# Reviewing a minibinder against a bacterial thioredoxin

The starting design is a 65-residue minibinder that lays one strand alongside a strand of its target, a thioredoxin from Pseudobdellovibrionaceae. All structures and shifts in binding described here come from computation, and none has been checked by experiment.

Target: MEILTIETFKEKVFDFTEHKEWVFKGQKPAIIDFYADWCGPCHQLNPILQDTEEIFKDRVNFYKVNTEESPELSALFEVQSIPALLFIPLGEEPAMSAGVIPRDKLEQAIKEIFKLI

Starting design: QDGLFIFRSESEDGRRFYAVFYLENPRFLEIARRLAERLEREGIYGREAARAFYRVMTRLMRELQ

This is the structural model for those sequences.
């Protein structure tokens, strides 16, 4: 699962220096996990994300952001608590969540928000 | 289904905005429902509604963990 830097975020997700409004650069829906190494619940979420990525790998791109290395990205989405997942559908603005989500509920949310079968 | 709350609000131009929470505590689920109803009643829609929902629910979860 790729860890985004500010530069790769701008290339793959959204160039906030070029656009004031949300303009998604990806061709597939995406999920971004905002984490920090000190965050215990973030480690609890990791195996759930790995399982979910295996299920959706051809239909959804999965990314991580280290909130200590890239605090500007956390600020951009007003991340107030970690772990946080950003759900990025095609053609709609991203959705934010906070806390650990069980695997079956994460799969349900992905299908509903991204409109997947 | 149980515990998963997907907040959804549509802006006047038809765009949809979401926030997602897994809420094990039934009291938090009820608070989430009442907050969603209040935002609609107050005429707060779209991005503003989703952001307000996210802020309030995240603070609630942080304070009670």
């Amino acid at each position: 699962m790729e860890i985004l830097t500010i530069e790769t975020f701008k290339e793959k997700v959204f160039d906030f220096t070029e656009h004031k409004e949300w303009v998604f650069k990806g061709q597939k829906p995406a999920i971004i996990d905002f984490y920090a190494d000190w965050c215990g619940p973030c480690h609890q979420l990791n195996p759930i994300l790995q399982d979910t990525e295996e299920i959706f790998k051809d239909r959804v791109n999965f990314y991580k952001v280290n909130t200590e290395e890239s605090p500007e990205l956390s600020a951009l989405f007003e991340v107030q608590s970690i772990p946080a997942l950003l759900f990025i559908p095609l053609g709609e603005e991203p959705a934010m969540s906070a806390g650990v989500i069980p695997r079956d509920k994460l799969e349900q949310a992905i299908k509903e928000i991204f409109k997947l079968i | 289904q149980d515990g998963l709350f997907i907040f959804r609000s549509e802006s006047e131009d038809g765009r949809r905005f979401y926030a997602v929470f897994y809420l094990e505590n039934p009291r938090f689920l009820e608070i989430a429902r009442r907050l969603a109803e209040r935002l609609e009643r107050e005429g707060i829609y779209g991005r503003e509604a989703a952001r307000a929902f996210y802020r309030v629910m995240t603070r609630l979860m942080r304070e009670l963990q």

On the binder's second strand, V20 makes a backbone hydrogen bond with target M96 and rests against target F87, S97 and I113, while Y22 covers target I101, P102 and K105. L4 and I6, on the binder's first strand, lie against a target helix. The binder's second helix sets Y54 on target M96 and S97, and several binder arginines pair with target glutamates.

Each mutant is built on, and compared with, the best design so far, called the template. Residues are the binder's unless marked as the target's.

## 1. Positions 2 and 4

With D to S at position 2 and L to I at position 4, the mutant ranks lower. L4 spans K105, Q108 and A109 on the target helix, whereas isoleucine keeps only K105, perhaps because it branches closer to the backbone. Loop position 2 only grazes target K105 in either form.

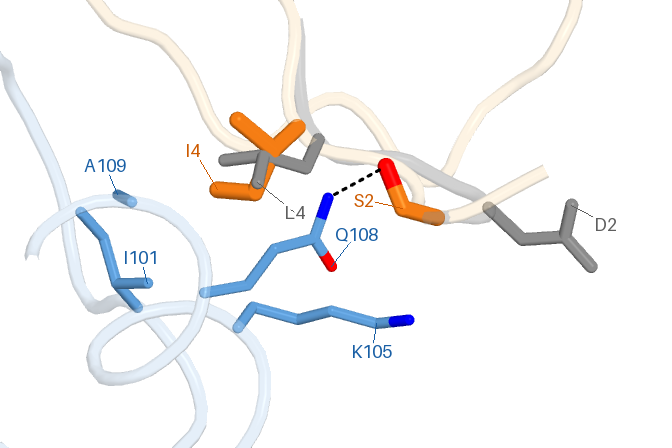
The swaps L to I at position 4 and D to S at position 2, with old side chains gray, new ones orange, and target I101, K105, Q108 and A109 blue. In every panel, a dashed line is a polar contact in that particular model; the description keeps to bonds found in a majority of the models.

## 2. Positions 17 and 51

Swapping F to R at position 17 and R to K at position 51 weakens predicted binding. On the second strand, R17 adds a salt bridge to target E93, but R15 loses its own. On the second helix, the shorter K51 gives up the bridge to target E78. The added charge seems merely to replace one pairing while another disappears.

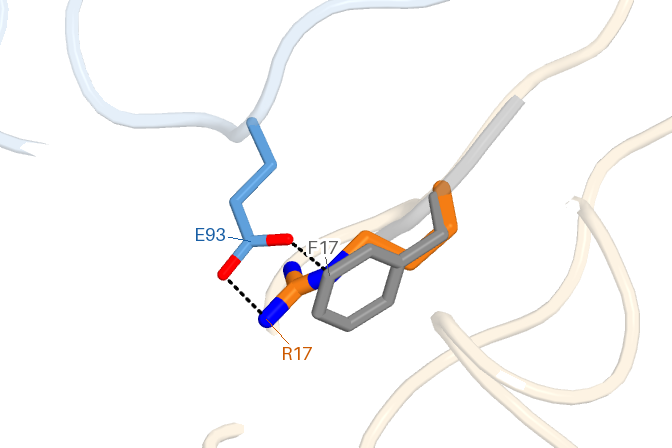
F to R at position 17, beside target E93.

## 3. Positions 9, 17 and 61

This mutant combines S to A at position 9, F to Y at position 17 and M to Q at position 61, and ranks about level with the template, which stays. Position 9 remains clear of the target, and position 61 just brushes target A98. Tyrosine leans on target E93 as phenylalanine does, so either ring appears acceptable, although R15 loses its salt bridge to that glutamate.

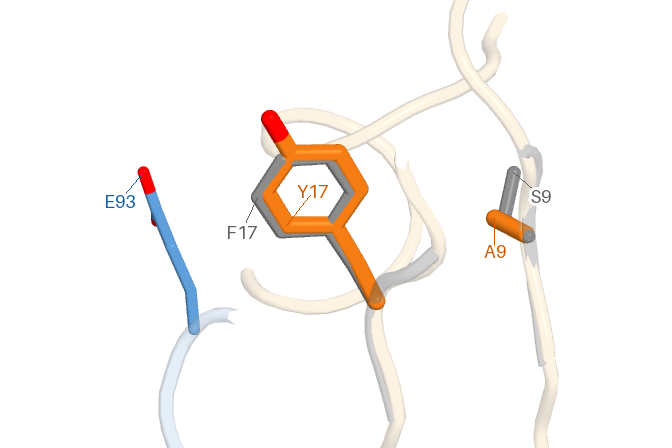
F to Y at position 17 and S to A at position 9, with target E93.

## 4. Positions 16 and 19

After R to S at position 16 and A to G at position 19, the modelled interface deteriorates. Serine removes a positive charge near target K115, which ought to help, and position 19 still skims target A95 and M96. The contacts do not explain the decline, though glycine's flexibility may unsettle the pairing strand.

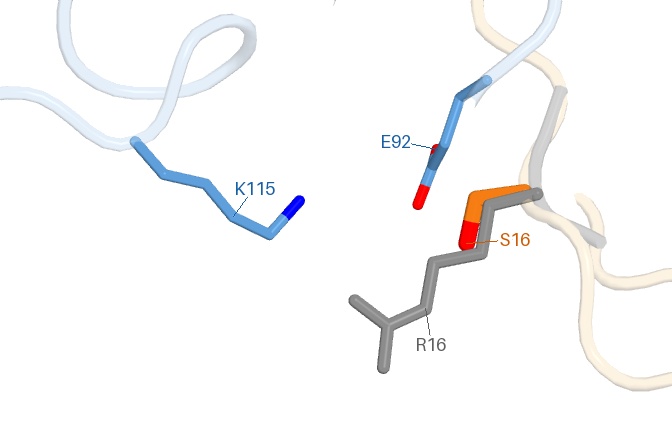
R to S at position 16, near target E92 and K115.

## 5. Positions 4 and 47

L to F at position 4 with R to H at position 47 ranks far worse. The mutant cannot be placed reliably, so its contacts are unknown. A ring may be too bulky against the target helix, and histidine is unlikely to sustain the salt bridge from R47 to target E93.

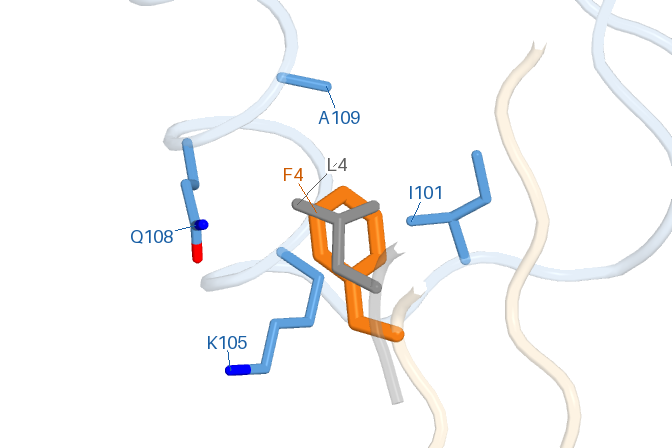
L to F at position 4, with target I101, K105, Q108 and A109.

## 6. Positions 1, 55 and 58

The swaps are Q to W at position 1, R to Y at position 55 and T to H at position 58, and predicted binding is much weaker. W1 drops the backbone hydrogen bond to target Q108, and Y55 trades a salt bridge with target E78 for contact with target Q80. H58 gains a hydrogen bond to target S81, but R62 loses its hold on target Q80 and S81. The new rings may be displacing better polar contacts along this target loop.

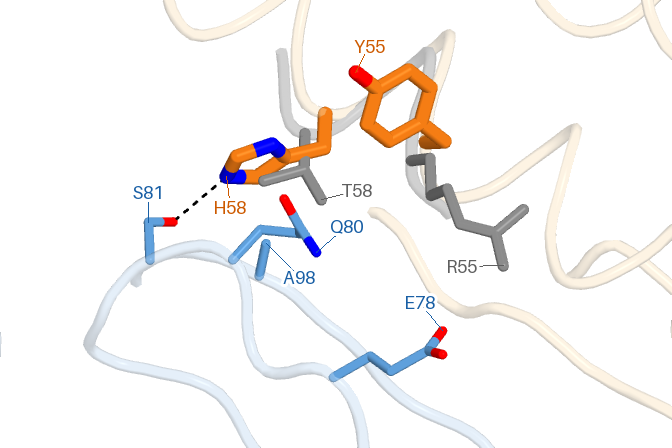
T to H at position 58 and R to Y at position 55, with target E78, Q80, S81 and A98.

## 7. Positions 4 and 54

Pairing L to I at position 4 with Y to R at position 54 gives a mutant that ranks far lower. No dependable binding arrangement emerges. Isoleucine also appears in the milder decline of mutant 1, which casts suspicion on R54: a flexible, charged chain is a poor substitute for a ring lying on target M96 and S97.

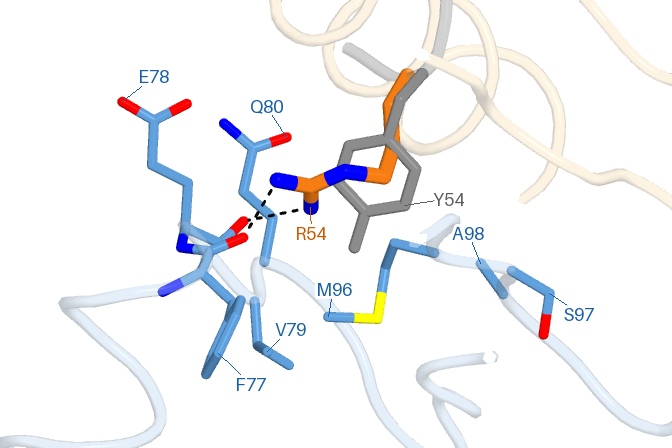
Y to R at position 54, among target residues including Q80, M96 and S97.

## 8. Positions 17 and 18

With F to Y at position 17 and Y to R at position 18, the modelled interface improves, and both swaps enter the template. Y18 makes only glancing contacts from the second strand. Arginine forms a salt bridge with target E92 and lies against target I113, using both its charged tip and its long stem. Y17 keeps its contact with target E93 and is also part of the neutral mutant 3, so R18 is the likelier contributor.

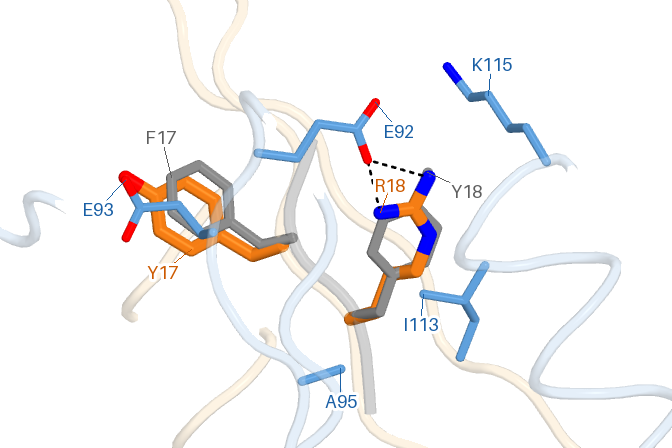
Y to R at position 18 and F to Y at position 17, with target E92, E93, A95, I113 and K115.

## 9. Positions 15 and 17

R to F at position 15 and Y to L at position 17 leave predicted binding far weaker. The mutant's placement is too uncertain to read. The swaps remove both a salt bridge and a ring contact with target E93, and purely hydrophobic replacements plausibly suit this acidic loop poorly.

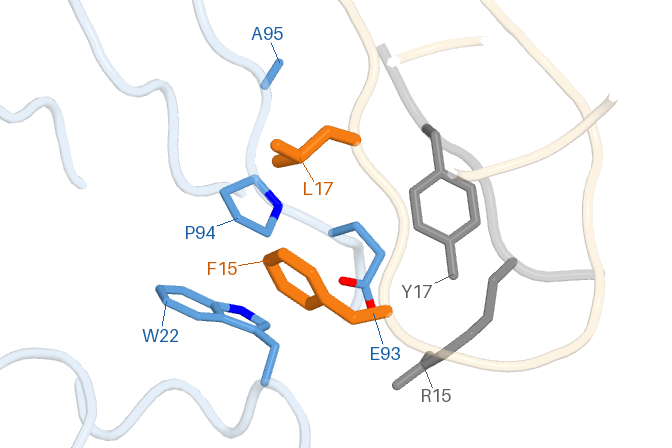
R to F at position 15 and Y to L at position 17, laid onto the template's pose, with target W22, E93, P94 and A95.

## 10. Positions 21 and 62

The mutant with F to L at position 21 and R to E at position 62 ranks worse. Position 21 stays marginal to target A98. E62 touches target S81 but cannot donate arginine's hydrogen bond to the backbone of target Q80, and Y54 loses its bond there too. These losses seem to outweigh new backbone bonds from V20 and Y22 to target A98.

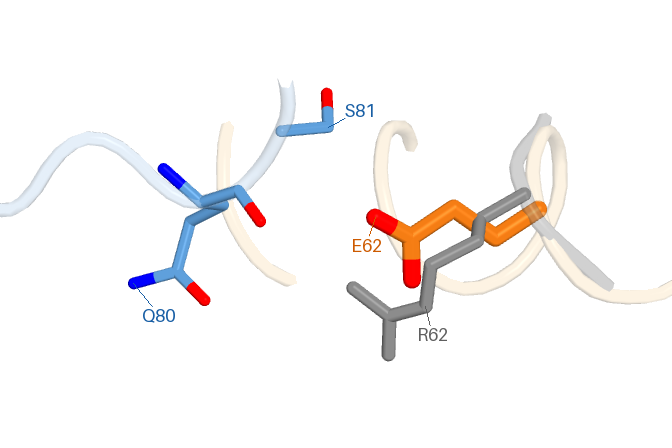
R to E at position 62, beside target Q80 and S81.

## 11. Positions 2 and 16

D to N at position 2 with R to V at position 16 ranks higher and becomes the template. The contacts alone would not suggest this, since position 2 loses a salt bridge to target K105 and position 16 loses one to target E92. Valine does remove the like charge near target K115, but so does serine in mutant 4. Its preference for strands may be the difference, though neither swap is tested alone.

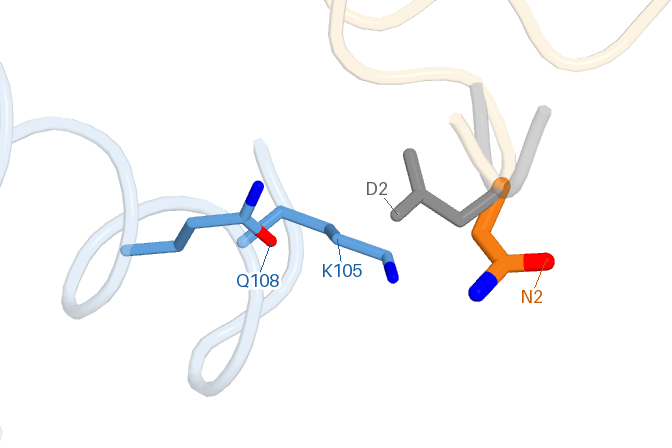
D to N at position 2, near target K105 and Q108.

## 12. Positions 18 and 54

On swapping R to M at position 18 and Y to L at position 54, the modelled interface deteriorates sharply. M18 touches target A95 and I113 but has no charge for target E92. L54 retains target M96 while losing target S97 and Q80, including the hydrogen bond to the latter's backbone. Tyrosine's combination of breadth and a hydroxyl probably matters here.

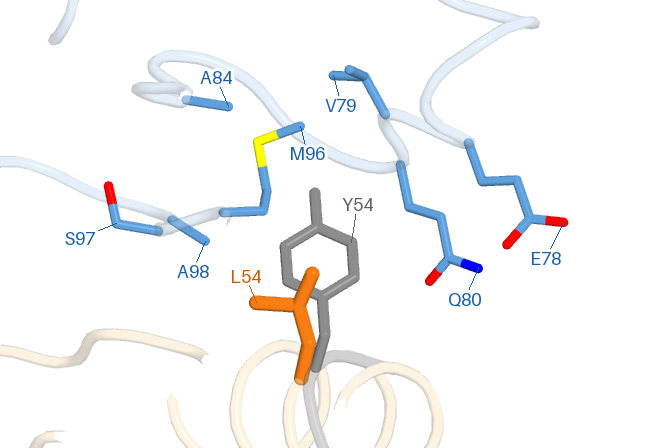
Y to L at position 54, among target residues including V79, Q80, M96 and S97.

## 13. Positions 18 and 20

R to K at position 18 and V to A at position 20 give weaker predicted binding. K18 preserves the salt bridge to target E92 but leaves target I113. A20 preserves the backbone bond to target M96 but falls short of target F87. The polar links survive, so lost hydrophobic contact is the likely cost.

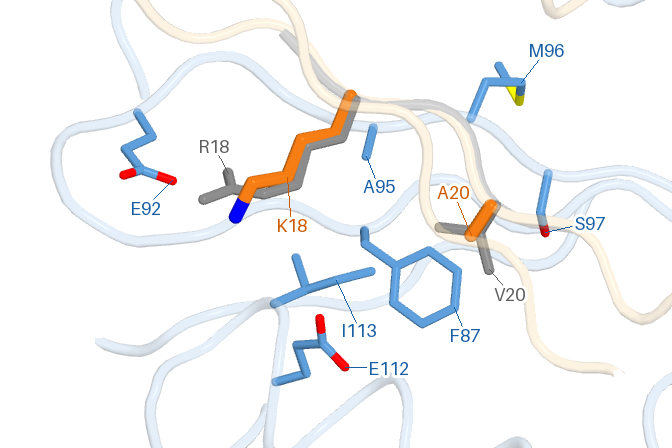
V to A at position 20 and R to K at position 18, with target residues including F87, E92, M96 and I113.

## 14. Positions 4, 16 and 20

This mutant carries L to M at position 4, V to K at position 16 and V to F at position 20, and ranks much lower. M4 keeps leucine's contacts, and K16 remains peripheral. F20 reaches beyond target F87 to target S97, I101, A109 and I113, yet I6 loses target I113 and Y54 loses target Q80. The larger ring may be wedging its neighbors away, so more contact at one position need not help.

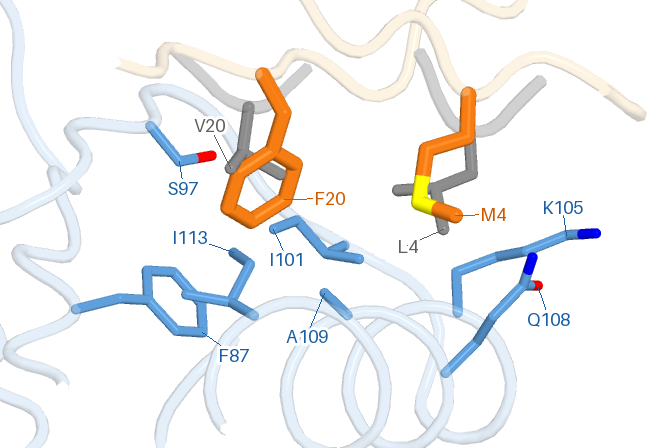
V to F at position 20 and L to M at position 4, with target residues including F87, I101, A109 and I113.

## 15. Positions 4 and 21

With L to K at position 4 and F to Y at position 21, predicted binding is far weaker. The model settles on no trustworthy complex. Lysine puts a charge where leucine meets target Q108 and A109, close to the positive target K105. That is a plausible cause, but the added hydroxyl near target A98 cannot be excluded.

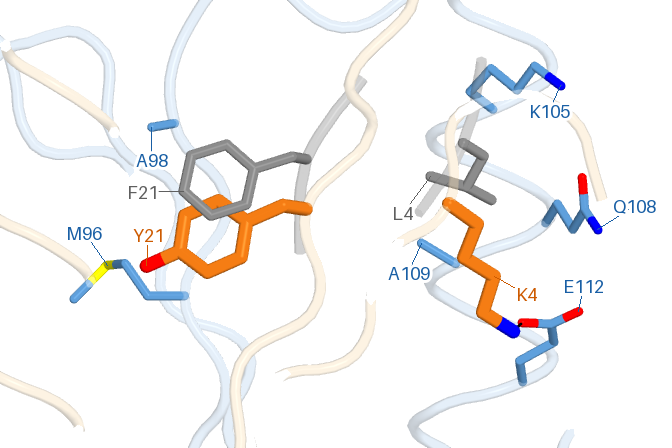
L to K at position 4 and F to Y at position 21, with target residues including A98, K105, Q108 and A109.

## 16. Positions 19, 23 and 40

The swaps A to I at position 19, L to S at position 23 and E to R at position 40 rank better, and all are kept. I19 settles against target M96, which alanine only skims, and V20 and Y22 gain backbone bonds to target A98. A strand-favoring side chain may firm up the pairing, consistent with the decline of the glycine-bearing mutant 4. Loop position 23 and position 40 in the first helix stay clear of the target, though they could help indirectly.

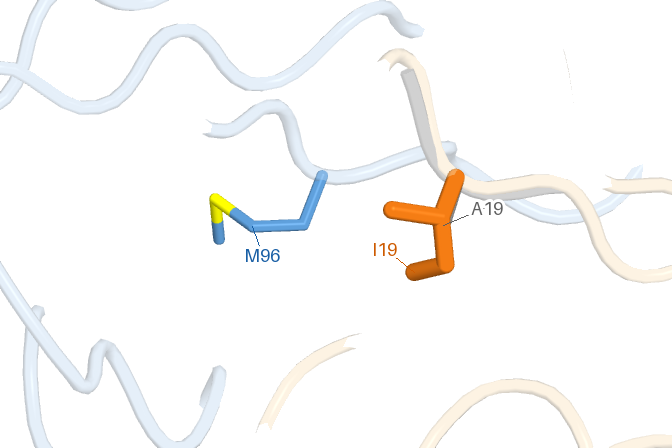
A to I at position 19, beside target M96.

## The resulting design

Mutant 16 is the best overall, ranking far higher than the start with a confidently modelled interface. It carries N2, V16, Y17, R18, I19, S23 and R40.

Final design: QNGLFIFRSESEDGRVYRIVFYSENPRFLEIARRLAERLRREGIYGREAARAFYRVMTRLMRELQ

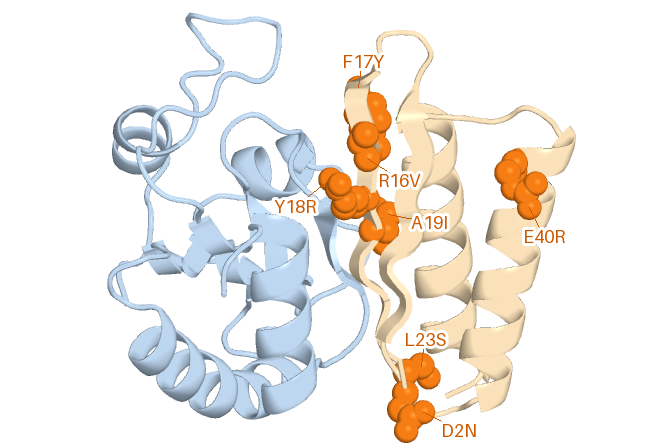
The whole final complex, with the target pale blue, the binder pale orange and side chains that differ from the start as orange spheres.

## What this target wants

The predictions favor a binder strand paired with target M96 and A98, with branched hydrophobic residues at positions 19 and 20. Valine seems the right size for target F87, and Y22 covers target I101 and P102. Leucine is favored at position 4 against the target helix, and tyrosine at position 54 between target M96 and Q80.

Around this core, the predictions favor arginines: R18 for target E92, R15 for target E93, R51 and R55 for target E78, and R62 for the backbone of target Q80. An aromatic ring suits position 17.

They argue against glycine in the pairing strand, shrinking or enlarging V20, replacing L4 or Y54, and trading those arginines away. Because every mutant combines swaps, each single-position preference remains an inference.